# Substitutions in a minibinder against a bacterial aminotransferase

The target is a bacterial aminotransferase, possibly a single domain of the enzyme, and the binder has 87 residues. Every structure and binding effect described here is a computed prediction, and nothing has been measured.

Target sequence: MKITSKKRNLVIENNGNKIVEIQYRNWISNKVKTKLNGQTIEIKNKTIWRSELEIFKNSKKIGDITFKWNGNAIIKILNDKEEAIFSLKAKGFMKPYFELRNEESELVFVLKSSFKWRKMNYDFEVESIQNIYDENRILELLIYTAIVSRRYMINIAGAAGGAA

Starting design: MEKKITLNEEELRDLLSGMFGSLESLLRSLKKKGASEEELLKVVDEFFERVFKFVGKFEVDQRVFWRLIFEQARSMIKVLEELKKSN

In silico complex, binder last:
């Protein structure tokens, strides 16, 4: 499974087939929109002063993402009155990779970055998907982690990345 | 090993400029010998992978490394556009 940069957008692909397209409205607002299983997911900055994002599903807030100074992020998702918490950790130097873990520190998957010089941007390869969650939960988590991982890569490049 | 050599920004820039300068010369030679656009692109793809491996042998600032890599990528895009326009 791959996460491919297409202009401003990210596309989650499996065996060359597009599954999800993550649409970036513009760079300044950081508004992101996508559809998963007929539901509209929107992700927006909470405030202009904070590195926090809010996650909306069909216009209802279902979670948030908090960025830490070390490049890590905390993803909180409301699921049937229970809050699920995931930790995304950035690792590596020349080829950064990102480990997603649940509250019990179980690995969920890894995103490995790949620089695509022709696009002036990054793609990600999804590795080590653990059989802990169903496919819909994995796709949902891939959407959120792709957004976070891309933001990390752009930040370390000093806003030089991508034509977007 | 603790024998990694540290490169500052100027040293890293000189290293990358030399490597990509040699790549540009190779691309122009291959184009003159009739290489297709696809063949040239593949050479550049492989070259970036080699650069990542080679620079990984040094200690460098991550933000400086990525800034310079993007500069070289822009240069290569321009070179390939120039070669595409030439006979």
């Amino acid at each position: 499974m791959k996460i491919t940069s297409k202009k401003r957008n990210l596309v989650i692909e499996n065996n060359g087939n597009k599954i999800v397209e993550i649409q970036y409205r513009n760079w300044i607002s950081n508004k992101v929109k996508t559809k998963l299983n007929g539901q509209t997911i929107e992700i927006k900055n909470k405030t202009i002063w904070r590195s926090e994002l809010e996650i909306f599903k069909n216009s209802k807030k279902i979670g948030d993402i908090t960025f830490k100074w070390n490049g890590n992020a905390i993803i909180k998702i409301l699921n049937d009155k229970e809050e699920a918490i995931f930790s995304l950790k950035a690792k590596g130097f020349m080829k950064p990779y990102f480990e997603l873990r649940n509250e019990e520190s179980e690995l969920v998957f890894v995103l490995k970055s790949s620089f695509k010089w022709r696009k002036m941007n990054y793609d990600f390869e999804v590795e080590s998907i653990q059989n802990i969650y169903d496919e819909n939960r994995i796709l949902e988590l891939l959407i959120y982690t792709a957004i976070v991982s891309r933001r990390y890569m752009i930040n370390i490049a000093g806003a030089a990345g991508g034509a977007a | 090993m603790e024998k990694k050599i540290t490169l500052n920004e100027e040293e890293l820039r000189d290293l990358l400029s030399g490597m990509f300068g040699s790549l540009e010369s190779l691309l122009r030679s291959l184009k003159k010998k009739g290489a297709s656009e696809e063949e040239l692109l593949k050479v550049v793809d492989e070259f970036f992978e080699r650069v990542f491996k080679f620079v990984g042998k040094f200690e460098v600032d991550q933000r400086v490394f990525w800034r310079l890599i993007f500069e070289q990528a822009r240069s290569m895009i321009k070179v390939l556009e120039e070669l595409k326009k030439s006979n």

The binder lies against the target with its second and third helices and the loop between them. At one end of the interface, binder L41, V44, D45, F48, M76, I77 and L80 surround the target's W117, which sits in a loop next to R118. In the middle, binder W66 and F70 rest on the target's strand residues F115 and Y122 and its helix residue A157. At the other end, binder V55, V60, Q62 and F65 meet a target loop carrying F93 and M94, while binder E49 forms a salt bridge with target K95.

Each mutant is made from the running best, initially the starting design, and compared with it. Substituted residues always belong to the binder.

## Helix 3 along the target surface

The first mutant combines F70P and R74A. F70 lies on target F115, M120, Y122, A157, A160 and G161, and R74 leans on M120. The predicted effect is strongly negative, and the starting design stays. No reliable binding pose emerges. Proline removes a central aromatic ring and lacks the backbone NH that a helix needs, which makes it the likelier cause, although the two substitutions are not tested separately.

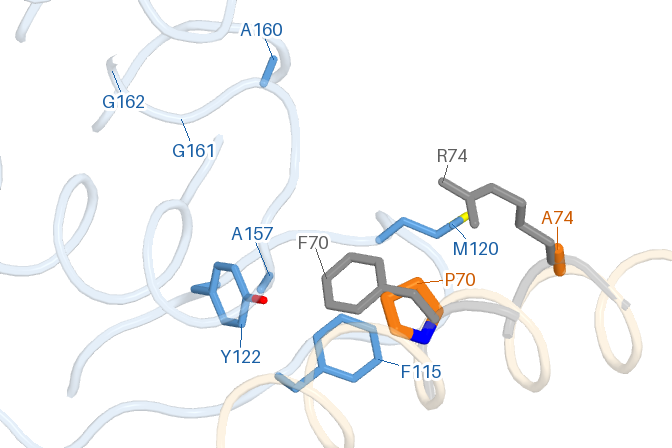
F70P and R74A near target F115, M120, Y122 and A157, with old side chains in gray, new ones in orange and target residues in blue. Throughout, dashed lines are the polar contacts of just the one model drawn; the description keeps to bonds found in a majority of the models.

R63Q replaces an arginine that hydrogen-bonds to the backbone of target N155 and touches I156. The substitution is predicted to be harmless, but it brings no gain and is not kept. Glutamine stays against I156 and loses the hydrogen bond, which suggests that this bond contributes little.

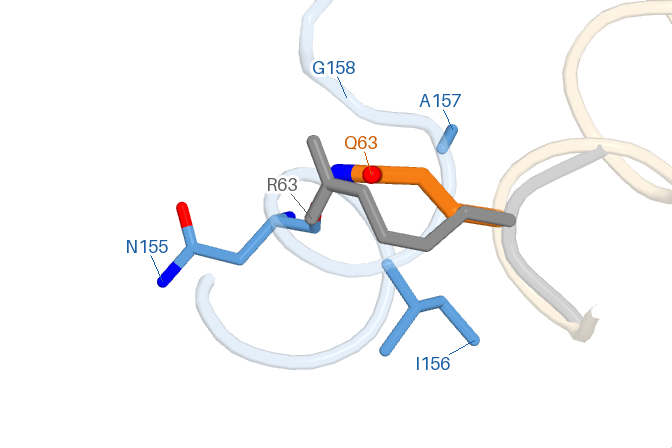
R63Q beside target N155, I156, A157 and G158.

Q62L and I77H change opposite ends of helix 3. Q62 hydrogen-bonds to the backbone of target F93 and touches F93 and I156, while I77 makes nonpolar contact with target W117 and M120. This mutant is a better predicted binder and becomes the running best.

L62 gives up the hydrogen bond but still rests on F93. H77 lies against W117, R118 and M120 and hydrogen-bonds to the backbone of W117 and R118. Nearby, binder E38 and D45 gain salt bridges to R118, while binder A73 loses contact with W117. Histidine plausibly suits this loop because its compact ring can both pack and satisfy exposed backbone groups, and leucine is a natural partner for a phenyl ring. The credit cannot be divided between them.

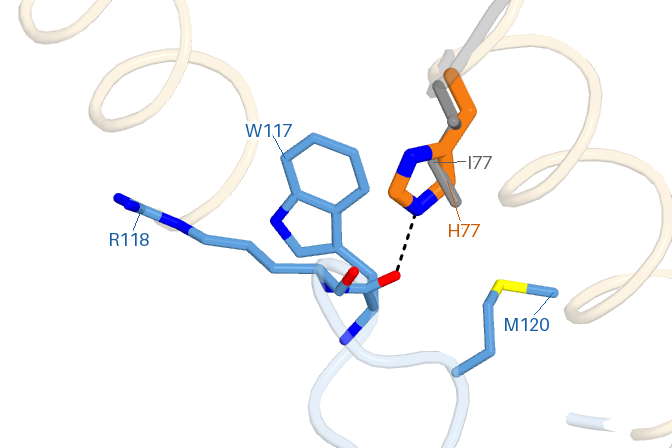
I77H with target W117, R118 and M120.

R63H again replaces the arginine that reaches the backbone of target N155 and the side of I156. Predicted binding is essentially unchanged, so R63 stays. Histidine touches I156 and hydrogen-bonds to its backbone instead. Since arginine, glutamine and histidine fare alike, this position seems to need no particular hydrogen bond.

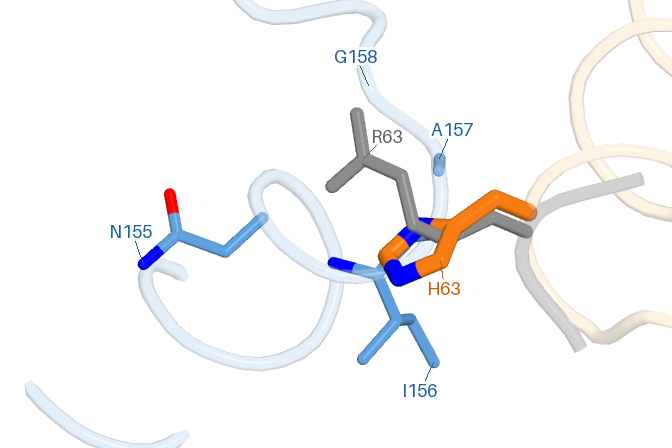
R63H next to target N155, I156, A157 and G158.

## The W117 and F93 loops

A73M lengthens a small helix 3 side chain that, in the running best, sits against target F115 and M120. It is expected to hurt binding badly and is dropped. Methionine touches W117 and M120 but not F115. The binder also loses the salt bridge from E38 to R118, the contact of F52 with F115 and that of R74 with M120. Such scattered losses suggest that the longer side chain does not fit and shifts the binder on the target.

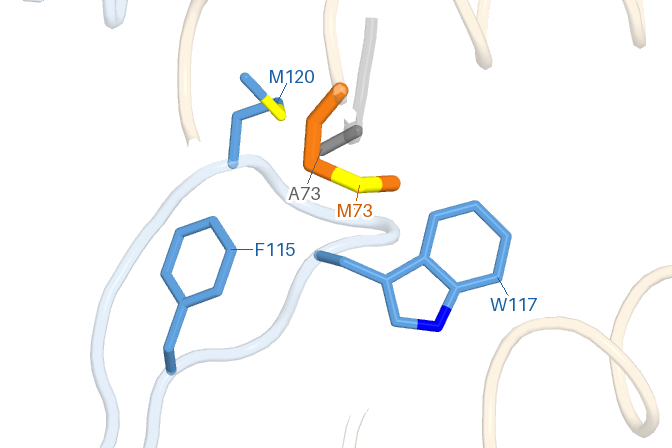
A73M among target F115, W117 and M120.

The next mutant pairs G56T with L80Y. G56, in helix 2, only grazes target M94, and L80, in helix 3, rests on target W117. Together they are predicted to impair binding, and neither is kept. T56 makes fuller contact with M94, but Y80 hardly reaches W117. Binder E38 loses its salt bridge to R118, F70 leaves G161, and R74 loses a hydrogen bond that it makes to the backbone of A160 in the running best. Tyrosine may fit beside W117 less well than leucine, though T56 could share the blame.

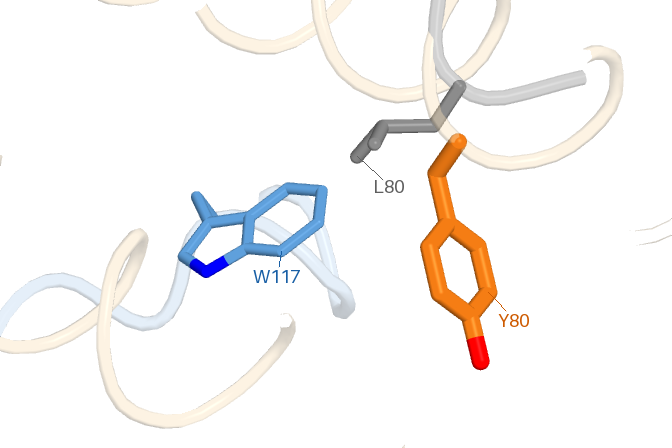
L80Y beside target W117.

H77Y puts a larger ring in place of the histidine that bonds to the backbone of target W117 and R118 and lies against both residues and M120. The mutant is a much poorer predicted binder, so H77 remains. Tyrosine retains only a glancing contact with W117. Its hydroxyl sits farther out than histidine's nitrogens, and the ring is probably too long to settle against the loop. It loses even the packing that isoleucine provided.

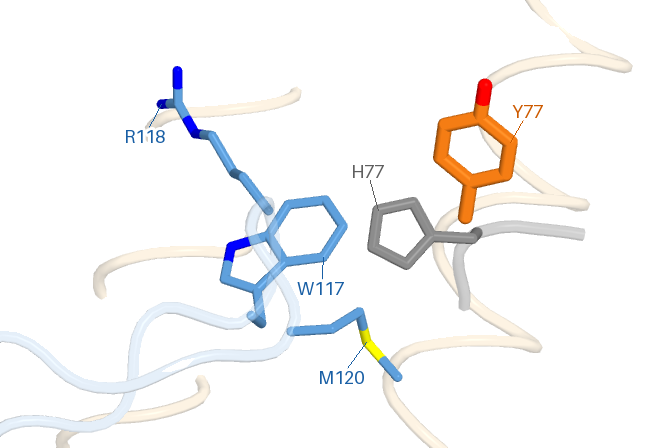
H77Y with target W117, R118 and M120.

E59V alters the binder's loop between helices 2 and 3, where the glutamate just brushes target F93. The predicted effect is neutral, and the running best stands. Valine makes no consistent contact with the target, so this position probably lies too far toward the edge for a nonpolar side chain to add anything.

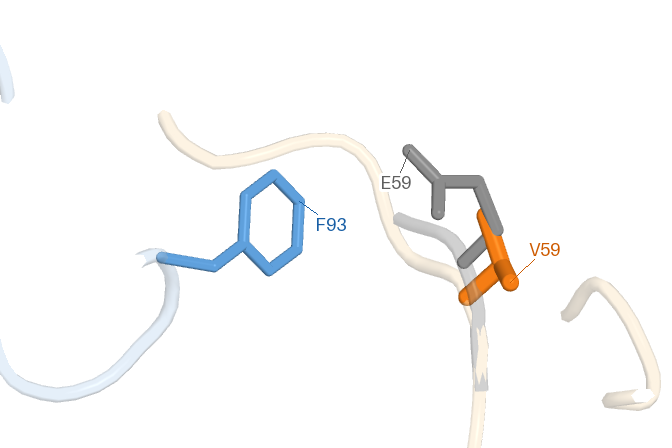
E59V near target F93.

## The F115 and Y122 surface and its borders

L41W and W66R are made together. L41, in helix 2, touches target W117 and R118, and W66, in helix 3, spans target F115, Y122, I156 and A157. The pair is predicted to be very harmful and is discarded. W41 keeps the same partners as leucine, whereas R66 holds only I156. Binder R63 loses its bond to N155, and F70 comes away from A160 and G161. Trading a broad ring for a flexible, charged side chain on this hydrophobic patch is the likelier problem, but crowding by W41 cannot be excluded.

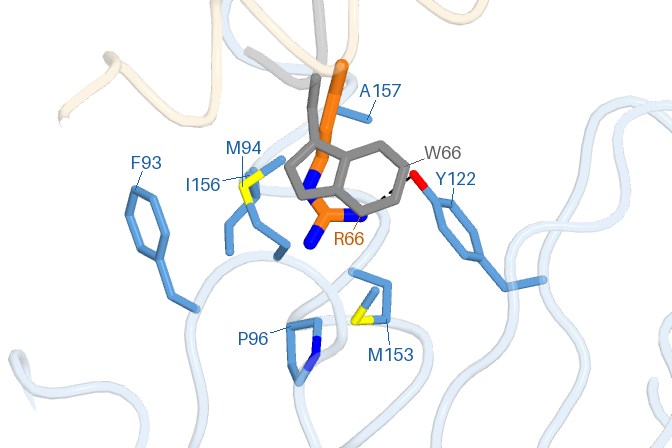
W66R with target F93, M94, P96, Y122, M153, I156 and A157.

L62V and F65I place two beta-branched residues early in helix 3, where L62 touches target F93 and F65 touches target M94. This combination is expected to hurt, and it is not carried forward. V62 stays on F93, and I65 reaches both F93 and M94. Binder F52 moves from K95 to M94, F48 leaves F115, and R63 loses its bond to N155. The smaller side chains may let the interface slip, and beta-branched residues tend to be less favorable in helices, but neither substitution can be singled out.

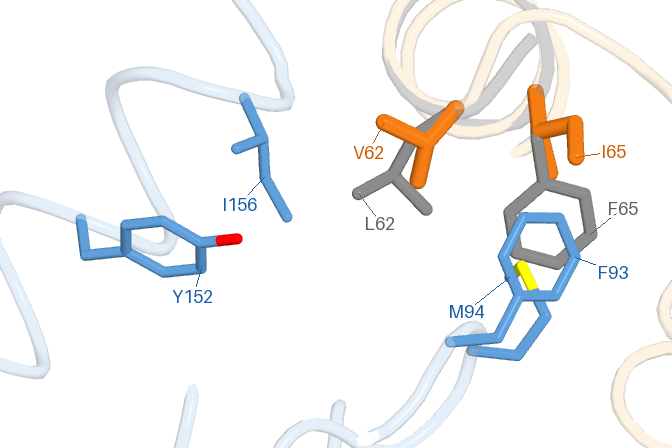
L62V and F65I with target F93, M94, Y152 and I156.

A73P replaces the alanine facing target F115 and M120. It is predicted to impair binding severely, and A73 stays. The complex has no dependable pose. Proline is fairly small, so the likely cause is distortion of helix 3, which carries much of the interface.

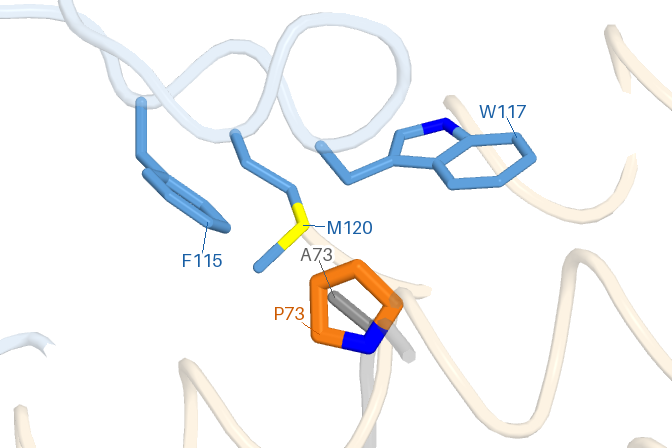
A73P near target F115, W117 and M120.

F65Y and F70Y each add a hydroxyl to a ring. F65 rests on target M94, and F70 now covers target F115, M120, Y122, A160 and G161. The predicted effect is negative, and both phenylalanines stay. Y65 still touches M94. Y70 keeps its partners, adds A157 and hydrogen-bonds to Y122. Binder W66 gains M153, while F48 loses F115. These contacts do not readily explain the result, although partly burying either hydroxyl could carry a cost.

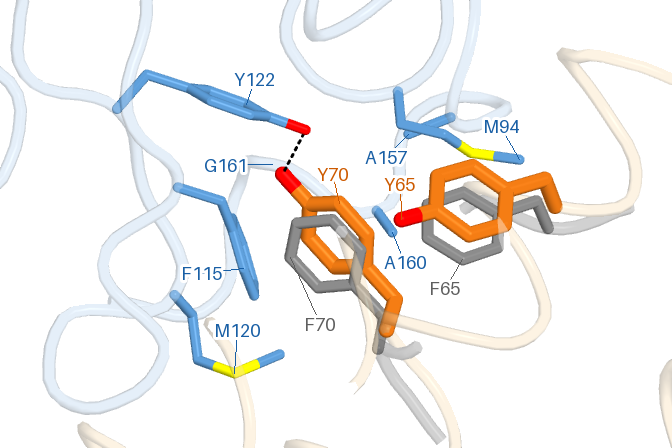
F65Y and F70Y with target M94, F115, M120, Y122, A157, A160 and G161.

F70W, made alone, enlarges that same ring over target F115, M120, Y122, A160 and G161. It is predicted to improve binding, and this mutant takes over as the running best. W70 lies on F115, M120, Y122, A157 and A159 and hydrogen-bonds to Y122. Binder W66 gains M153, while R74 loses both its contact with M120 and its bond to A160.

The broad indole probably fills this hydrophobic site better while offering a polar NH to the tyrosine. The double tyrosine mutant also has a hydrogen bond to Y122 and the M153 contact, so those features alone do not guarantee a predicted gain.

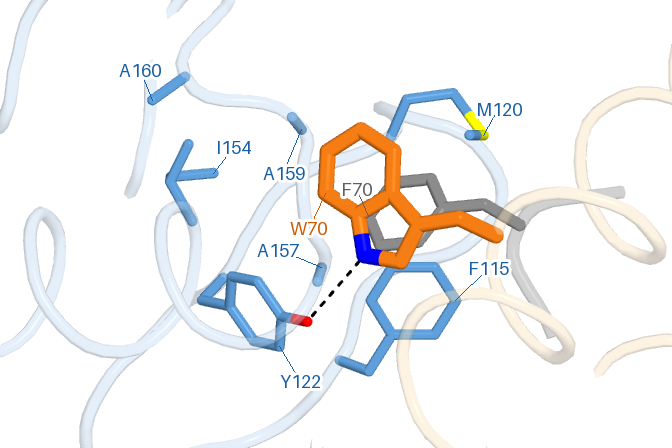
F70W with target F115, M120, Y122, I154, A157, A159 and A160.

## The two ends of the interface

L62I changes the branching of a leucine that, in the new running best, touches target F93 and I156. It makes no appreciable difference to predicted binding, and leucine is retained. Isoleucine meets the same partners, so either shape seems adequate. Beta-branching at 62 is therefore unlikely to be the whole explanation for the earlier result with L62V and F65I.

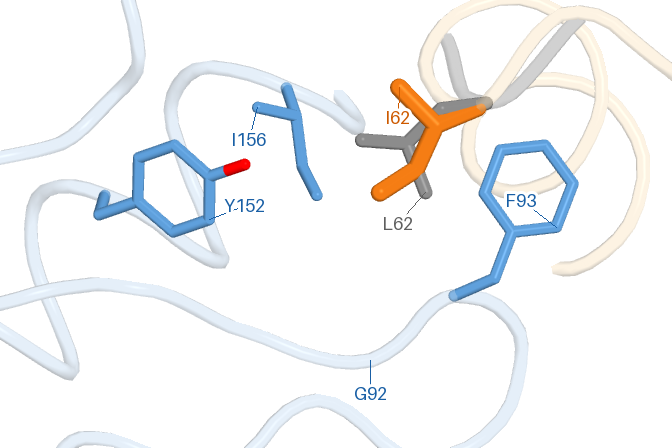
L62I with target G92, F93, Y152 and I156.

F48H puts a smaller, more polar ring into helix 2, where phenylalanine lies against target W117. A large negative effect is predicted, and F48 stays. Histidine still touches W117, but binder M76 no longer does. F48 probably helps shape a hydrophobic pocket between the two helices. Unlike H77, H48 finds no hydrogen bond on the target to repay the burial of its polar atoms.

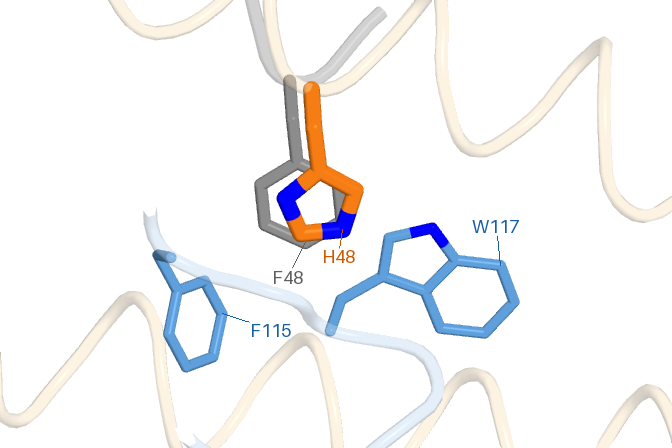
F48H near target F115 and W117.

E38R and D45E alter two acidic residues of helix 2. Both form salt bridges with target R118, and D45 also hydrogen-bonds to W117. The mutant is predicted to bind far more weakly and is set aside. R38 has no lasting target contact, and E45 only skims W117, so both salt bridges and the hydrogen bond are gone. Arginine likely repels R118, and glutamate may be too long to reproduce aspartate's geometry. Their separate effects are unknown.

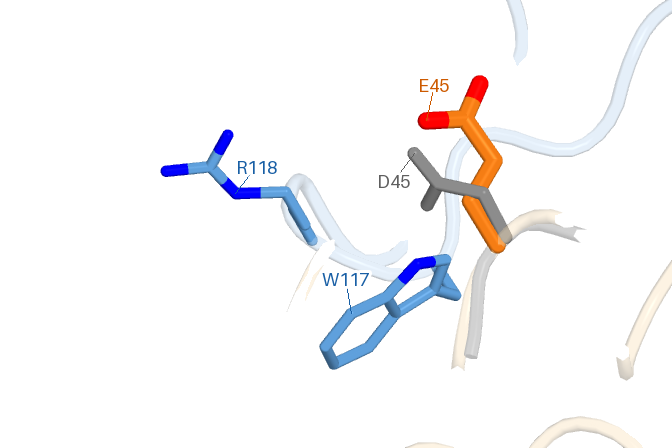
D45E beside target W117 and R118.

## What this target favors

The best design overall carries Q62L, F70W and I77H. It is a much better predicted binder than the starting design, and its interface is modelled with confidence.

Final design: MEKKITLNEEELRDLLSGMFGSLESLLRSLKKKGASEEELLKVVDEFFERVFKFVGKFEVDLRVFWRLIWEQARSMHKVLEELKKSN

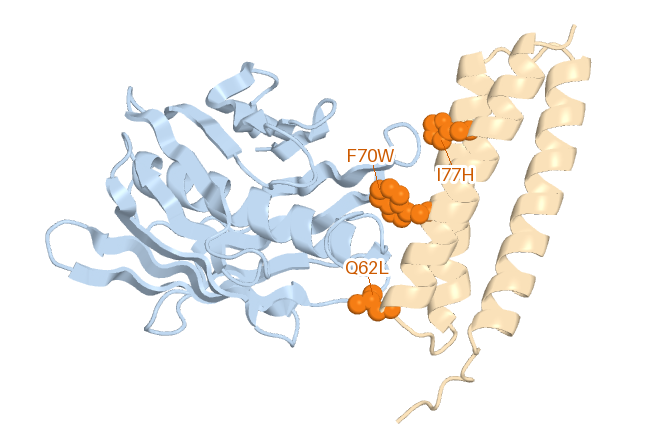
The whole final complex, with the target in pale blue, the binder in pale orange and the side chains that differ from the start as orange spheres.

The predictions favor large aromatic side chains over the target's F115, M120, Y122 and A157. Tryptophan is preferred to phenylalanine at binder position 70, and the contacts argue for keeping W66 next to it. One turn beyond W70, position 73 is best left as alanine.

Around target W117, the predictions favor a nonpolar pocket formed by binder L41, V44, F48, M76 and L80, with a compact histidine at 77 to bond to the loop backbone. Acidic E38 and D45 complement target R118, and D45 also bonds to W117. At the target's F93 and M94, leucine or isoleucine serves at binder position 62, and neither mutant that replaces F65 does as well as its parent. Positions 59 and 63 tolerate the changes tried.

The changes to avoid, according to these predictions, are proline within helix 3, extra bulk at 73, tyrosine at 77 and a polar ring at 48. On the less certain evidence of paired substitutions, the same goes for a charge at 66, tyrosine at 80 and disruption of the acidic pair facing R118.